Student: The target is a nucleotidyltransferase domain-containing protein from Fodinibius: MKTGTKKEIQKVLRDFFSDKEQVIFVYLFGSIVDKKVFRDIDVAVYMKDIPDIISQGKLQAQLDNLLDKNVDLVLLNRLPTKNPAFAYEIMTKGELLQNKDQSIHTKYKSRVFSYYFDTAYLREQFEDAFKMRMKTQKFGERNYG

The starting design is a 92-residue minibinder: DDDARRVSEDFLALIRRNPTARRVNLLWRKVVFDAVAAAEDGGDGDGLTPDSAFKAFLSNPEGARAWAKLDPESRKTLKPHFEAYLAFLQSP

The two are predicted to dock like this:
């Protein structure tokens, strides 16, 4: 299906996911949310049961055939433990496209917040050590936070 | 956002150095999560406000005792994070 506008893409994706019983909630993120011009569609999904790699690949292929743009599928289920900063970014800067279960959604957000701040404690310690090493070795400082 | 970054840095510094602050943060998250979940199950359309969330937290005796043990500066550092958690939990 050819789609040119964010609203058209949102509708197509909502319709696609609405009859997927395994999909509980869906976020859009990345350039489709952040920019006026975008090439790729970043979609994050939370599923009732965590799919195996083959099932996830089939879902990815269905999405690729649904739109005339590249669709990058991210599975949210394990993301808070695997990459808490990325999960937090999706929840704070992403756009909730569909939500079929508020209780599951609320539990997920609590988990994202907790894992993000639990690991931020350790990340801060490593970042401080890295900055001290760079000063001692007189490397150029990367300047944007 | 400079304010959000500064609040996060102050929070992380406090959590690193202060075991009581770590305990208060965990108790806050548990009490507020339970209150939000209960409101959702009860069919209330409205979420918690920062004031009602603090009331719920302080109604828990363990929460009240842990909060009372904190110095005033630690309390000021934690409050913005507590409000951020509540807002995050209730956002779309």
């Amino acid at each position: 299906m050819k789609t040119g506008t964010k609203k058209e893409i949102q509708k197509v994706l909502r319709d696609f996911f609405s009859d997927k019983e395994q999909v509980i909630f869906v976020y859009l993120f990345g350039s489709i949310v952040d920019k006026k011009v975008f090439r790729d569609i970043d979609v994050a999904v939370y599923m009732k049961d965590i799919p195996d790699i083959i099932s996830q690949g089939k879902l990815q292929a269905q999405l690729d055939n649904l739109l005339d743009k590249n669709v990058d599928l991210v599975l949210l289920n394990r993301l808070p433990t695997k990459n808490p900063a990325f999960a937090y970014e999706i929840m704070t800067k992403g756009e909730l496209l569909q939500n079929k279960d508020q209780s599951i959604h609320t539990k997920y957000k609590s988990r994202v917040f907790s894992y993000y701040f639990d690991t931020a404690y350790l990340r801060e310690q490593f970042e401080d050590a890295f900055k001290m090493r760079m000063k001692t070795q007189k490397f150029g400082e990367r300047n944007y936070g | 956002d400079d304010d959000a970054r500064r609040v996060s840095e102050d929070f992380l510094a406090l959590i690193r150095r202060n075991p009581t602050a770590r305990r208060v943060n965990l108790l806050w998250r548990k009490v507020v999560f339970d209150a939000v979940a209960a409101a959702e199950d009860g069919g209330d359309g409205d979420g918690l406000t920062p004031d009602s969330a603090f009331k719920a937290f302080l109604s828990n005796p363990e929460g009240a005792r842990a909060w009372a043990k904190l110095d005033p500066e630690s309390r000021k550092t934690l409050k913005p994070h507590f409000e951020a958690y509540l807002a995050f939990l209730q956002s779309p």

What is the site like?

Tutor: It is mostly helical. Binder helix 1 lies against target Phe117, Ala120 and Tyr121, while helix 2 follows the target from Gln102 to Ser114. Helix 5 covers the area around target Lys109 and Phe113, and the tail reaches Tyr27 and Leu96 on the target's strands. All structures and binding outcomes here come from calculation, not experiment.

Student: What do R16K and L89R do in the first round?

Tutor: Computed binding goes down sharply. In the parent, meaning the best design so far, binder Arg16 rests on target Tyr121, and binder Leu89 on target Thr106, Lys109 and Ser110. The variant cannot be placed reliably. A positive charge beside that lysine may be unwelcome, but either edit could be responsible.

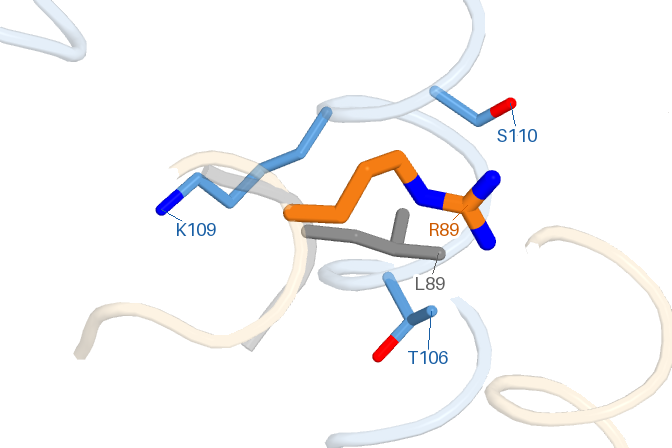
L89R is overlaid on the parent's pose, with the old side chain gray, the new one orange, and target Thr106, Lys109 and Ser110 blue. Only one of the repeated predictions is pictured each time, with dashes for its possible hydrogen bonds; the description keeps to bonds found in a majority of the models.

Student: What about L12V, I15T, E40L and L89F?

Tutor: They rank far worse, leaving the binding arrangement uncertain. Valine shortens the side chain that met target Ala120, and threonine replaces one that grazed Tyr121. Leucine cannot keep binder Glu40's hydrogen bond to target Thr106, and phenylalanine may crowd position 89. These effects cannot be separated.

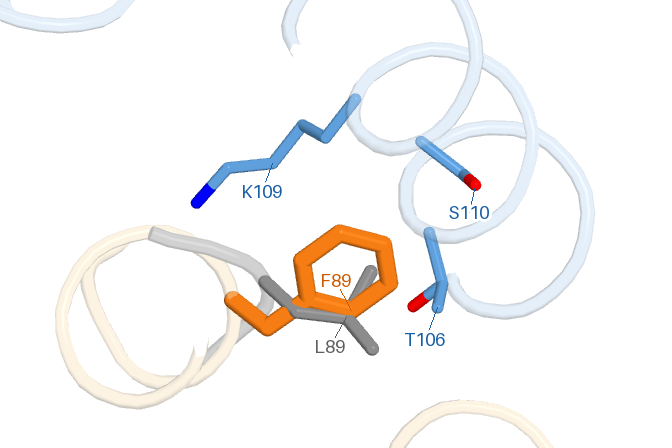
L89F is shown with target Thr106, Lys109 and Ser110.

Student: And R16E with P92M?

Tutor: Predicted affinity falls, and no dependable complex emerges. Binder Pro92, in the tail, had touched target Leu96 and made a backbone hydrogen bond to Tyr27. Methionine might loosen that end, while binder Glu16 might repel target Glu124.

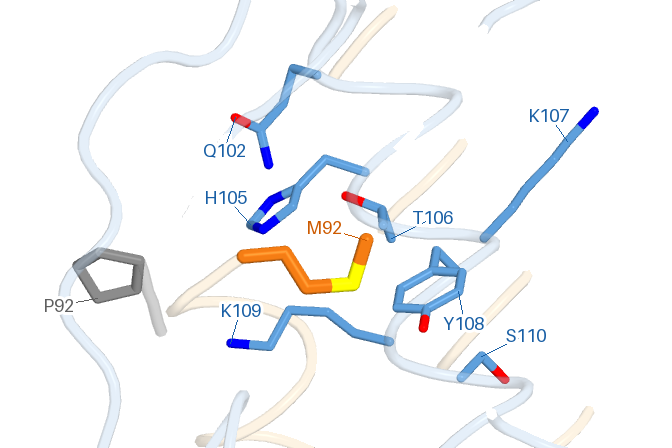
P92M is overlaid on the parent's pose, with target residues including His105 and Lys109.

Student: How does E40Q fare alone?

Tutor: It comes out ahead in the prediction and becomes the parent. Gln40, on binder helix 2, still touches target Gln102 and hydrogen-bonds to Thr106, so removing the charge may be what helps. Farther away, binder Leu12 gains contact with target Tyr121, and binder Arg16 forms a salt bridge with target Glu124.

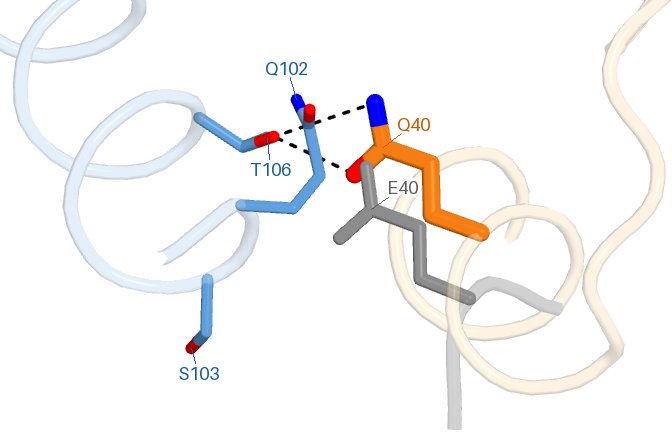
E40Q appears with target Gln102, Ser103 and Thr106.

Student: What happens with A13D and A84L?

Tutor: Computed binding goes up, and both are kept. On binder helix 5, Ala84 hardly reached target Phe113, whereas Leu84 lies against Phe113 and Phe117. Covering those rings with a larger hydrophobic group is a plausible cause, even as binder Leu12 leaves target Tyr121. Position 13 has no lasting contact either way, though it could still contribute.

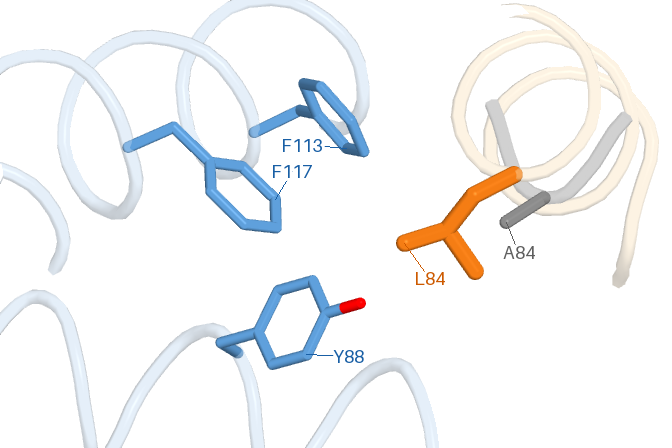
A84L is drawn with target Tyr88, Phe113 and Phe117.

Student: What if Q40E restores the glutamate?

Tutor: That ranks worse. Yet binder Glu40 hydrogen-bonds to both Gln102 and Thr106 of the target, where glutamine bonded only to Thr106. The contacts do not explain the drop; perhaps pulling a charged group away from water costs more than the bonding repays.

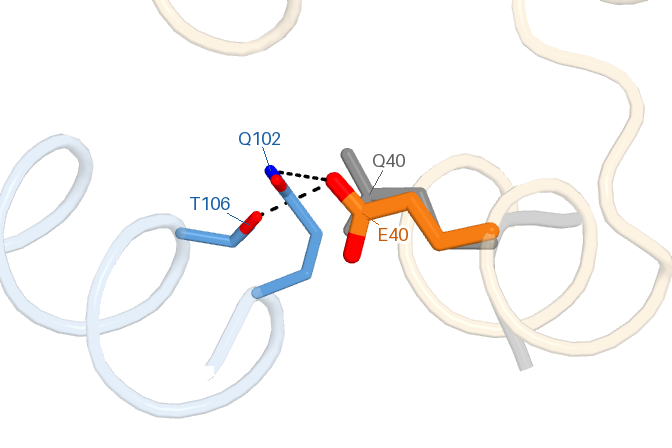
Q40E is shown beside target Gln102 and Thr106.

Student: And Q40E together with V32I?

Tutor: Predicted affinity is about level, so the parent stays. Binder Glu40 keeps the bond to target Thr106, while binder Leu89 slips off that residue. Neither side chain at position 32 steadily touches the target. Isoleucine may offset the glutamate indirectly, or the preference for glutamine may be modest.

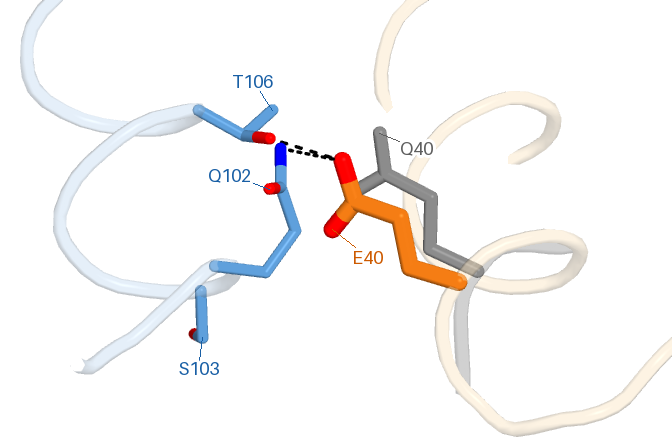
Q40E appears with target Gln102, Ser103 and Thr106.

Student: What does F33W do?

Tutor: It comes out far behind in the prediction. Phe33, on binder helix 2, fits against target Thr106, Lys107 and Ser110, and tryptophan loses the Ser110 contact. The larger ring probably cannot settle as closely on this part of the helix.

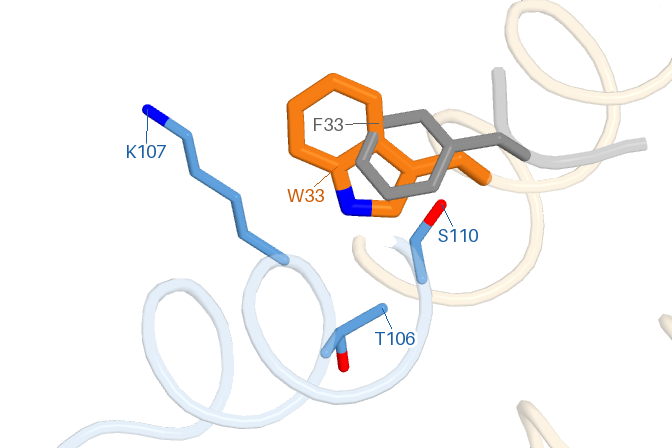
F33W is drawn with target Thr106, Lys107 and Ser110.

Student: How does the round with L12P, R16E, Y85R and P92G go?

Tutor: Computed binding goes down steeply. Binder Pro12 and Glu16 only brush the target, giving up firm contacts with its Ala120 and Glu124, and proline may distort helix 1. Binder Arg85 trades a hydrogen bond with target Ser110 for one with Ser114 and a salt bridge with Asp118. Flexible Gly92 loses the tail's backbone bonds to target Tyr27 and Lys109. No single edit can be blamed.

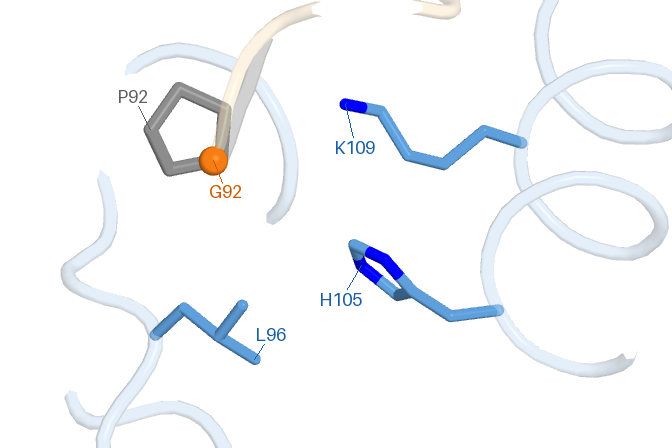
P92G is shown with target Leu96, His105 and Lys109.

Student: What about R22K and F88Q?

Tutor: The pair ranks far worse and has no trustworthy placement. Binder Arg22 had no stable contact, but Phe88 nestled among target Tyr88, Met91, Thr92, Lys109, Val112 and Phe113. Putting a polar amide in that largely hydrophobic pocket is the likelier cause.

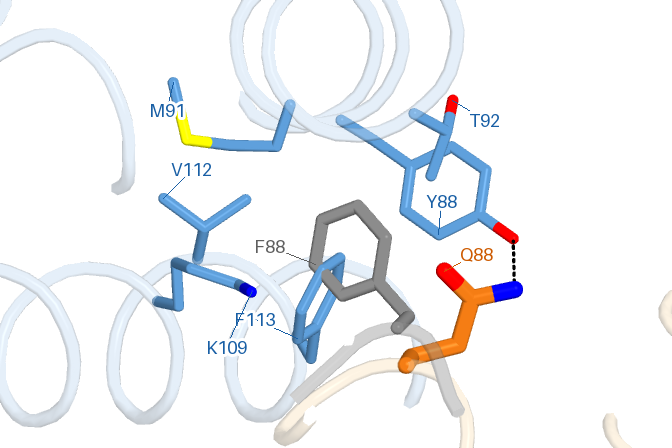
F88Q appears among target Tyr88, Met91, Thr92, Lys109, Val112 and Phe113.

Student: And I15L, F33E, S91R and P92L?

Tutor: Predicted affinity falls. Binder Leu15 gains target Tyr121, but binder Glu33 loses target Lys107 while hydrogen-bonding to Ser110. In the tail, Arg91 reaches target Thr92 and gives up serine's side-chain bond to Lys109. Binder Leu92 keeps target Tyr27 and Leu96 but loses its backbone bond to Lys109, as does binder Phe88. The missing ring and the looser hold on that lysine may outweigh the gains.

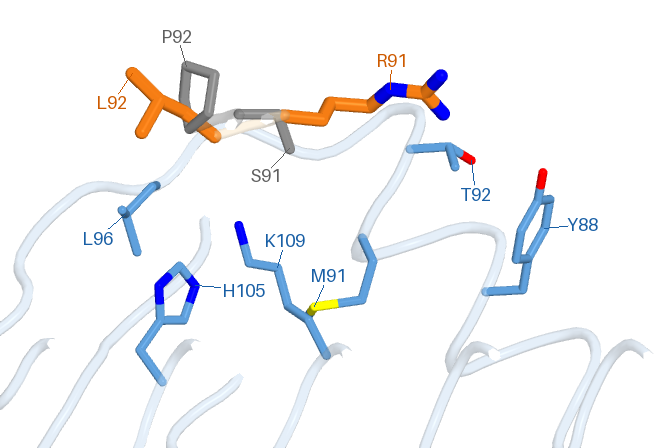
P92L and S91R are drawn with target residues including Thr92, Leu96 and Lys109.

Student: What comes of V36Y with L84M?

Tutor: It comes out behind in the prediction. Tyr36, on binder helix 2, now leans on target Thr106, which binder Leu89 leaves. Binder Met84 holds target Phe117 but loses Phe113. Either crowding by tyrosine or poorer coverage of the rings could account for it.

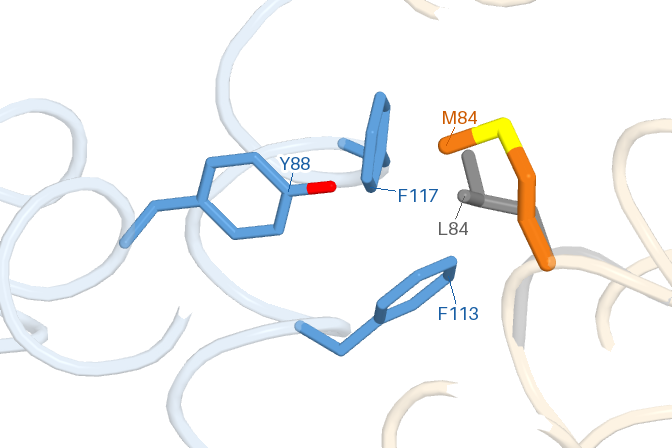
L84M is shown with target Tyr88, Phe113 and Phe117.

Student: And L84M paired with Y85H?

Tutor: That ranks better, and both edits enter the parent. The contacts offer no clear reason: binder Met84 only skims the target's rings, and His85 stays on target Phe113 without tyrosine's hydrogen bond to Ser110. Histidine may be the helpful change, but neither edit is tested alone.

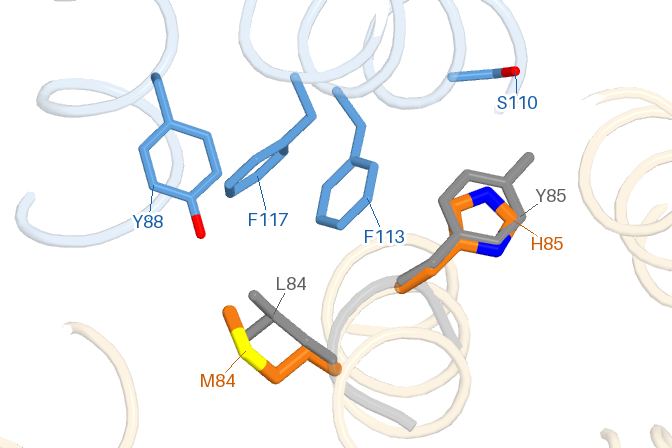
L84M and Y85H appear with target Tyr88, Ser110, Phe113 and Phe117.

Student: What does H85F do from there?

Tutor: Computed binding goes down a long way. Both rings touch target Phe113, and binder Arg16 even gains packing against target Glu124, so the contacts leave this unexplained. Since tyrosine and histidine both serve in parents, position 85 may prefer a ring with a polar group.

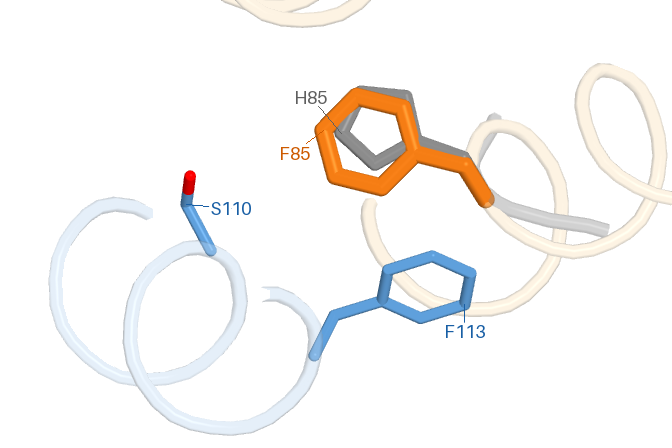
H85F is drawn beside target Ser110 and Phe113.

Student: How about F11Y and L89F?

Tutor: Predicted affinity falls heavily, with no reliable fit to inspect. Binder Phe11 only grazed target Phe117, whereas binder Leu89 sat against target Thr106, Lys109 and Ser110. Both variants carrying Phe89 fare badly, suggesting limited room, though each includes other edits.

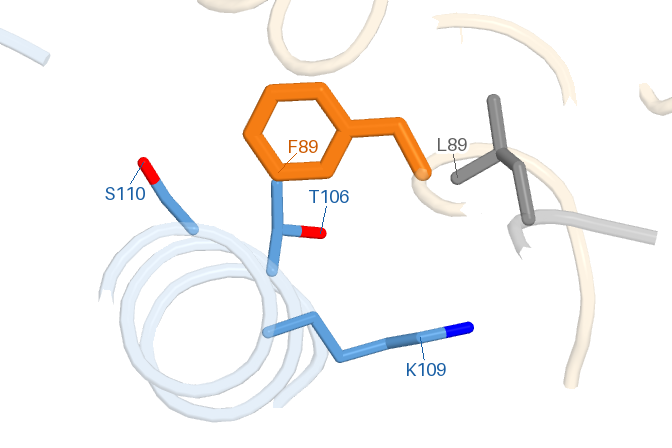
L89F appears beside target Thr106, Lys109 and Ser110.

Student: And R29L with F88H?

Tutor: This ranks far worse, and how it would dock is unclear. Arg29, on binder helix 2, lay on target Phe113 and formed a salt bridge with Asp118, which leucine cannot do. Binder His88 offers the hydrophobic pocket a smaller, more polar ring. Either loss could matter.

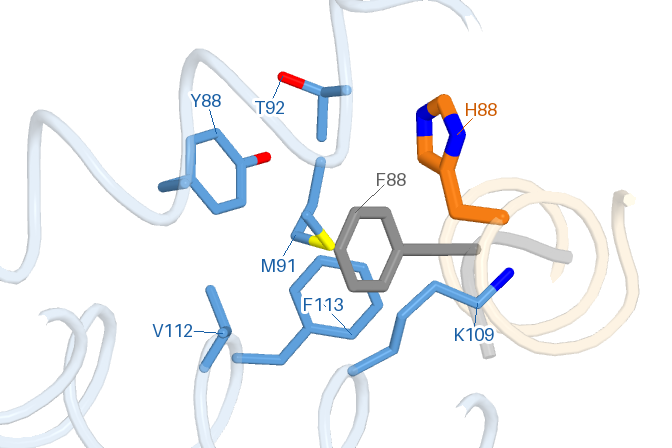
F88H is shown among target Tyr88, Met91, Thr92, Lys109, Val112 and Phe113.

Student: What about S8E, E9R, N60D and M84L?

Tutor: Predicted affinity rises, and all are kept. On binder helix 1, Glu8 rests on target Phe117, which serine scarcely reached. Binder Arg9, unlike the glutamate before it, forms salt bridges with target Glu124 and Asp128, although binder Arg16 loses its bridge to Glu124. Binder Leu84 again covers target Phe113 and Phe117, while loop position 60 still makes no steady contact. Better charge pairing and packing probably share the credit.

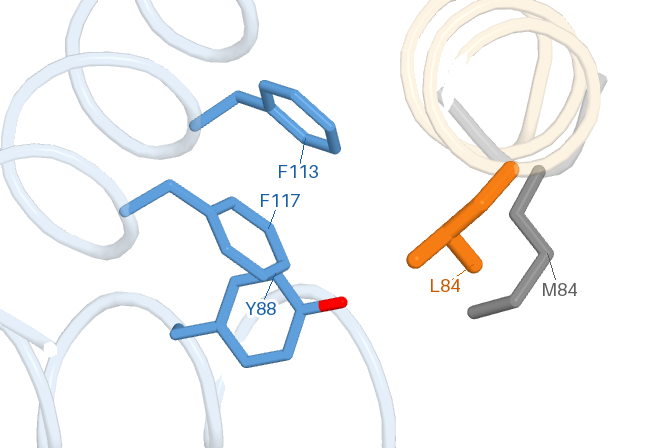
M84L is drawn with target Tyr88, Phe113 and Phe117.

Student: Which design is best overall?

Tutor: That one, which ranks far better than the start in the prediction. It carries S8E, E9R, A13D, E40Q, N60D, A84L and Y85H: DDDARRVERDFLDLIRRNPTARRVNLLWRKVVFDAVAAAQDGGDGDGLTPDSAFKAFLSDPEGARAWAKLDPESRKTLKPHFELHLAFLQSP

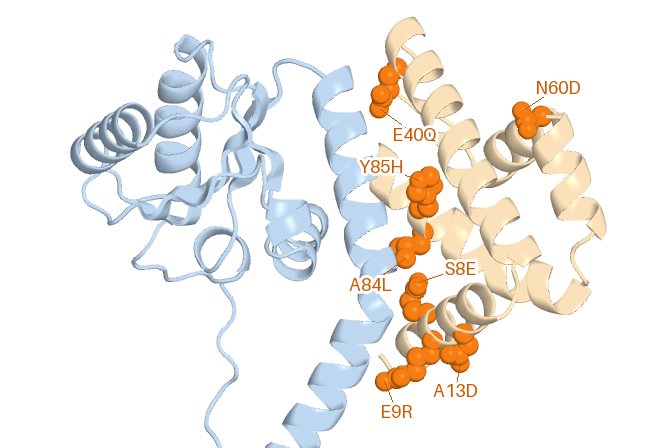
The whole final complex shows the target in pale blue and the binder in pale orange, with side chains that differ from the start as orange spheres.

Student: So what does this target want from a binder?

Tutor: The predictions favor a hydrophobic core on binder helix 5: Phe88 in the pocket by target Met91 and Val112, Leu84 across target Phe113 and Phe117, and Leu89 by target Thr106. Beside them, a polar ring such as His85 does well. On helix 2 they favor Phe33, neutral Gln40, and Arg29 facing target Asp118. On helix 1 they favor Leu12 against target Ala120 and a positive side chain near target Glu124 and Asp128. The tail's Ser91 and Pro92 supply hydrogen bonds to target Lys109 and Tyr27.

Single edits argue most clearly against tryptophan at binder position 33 and phenylalanine at 85, and less firmly against glutamate at 40. Combined edits suggest also avoiding polar residues at 88, bulky or charged ones at 89, proline in helix 1 and replacements for Pro92.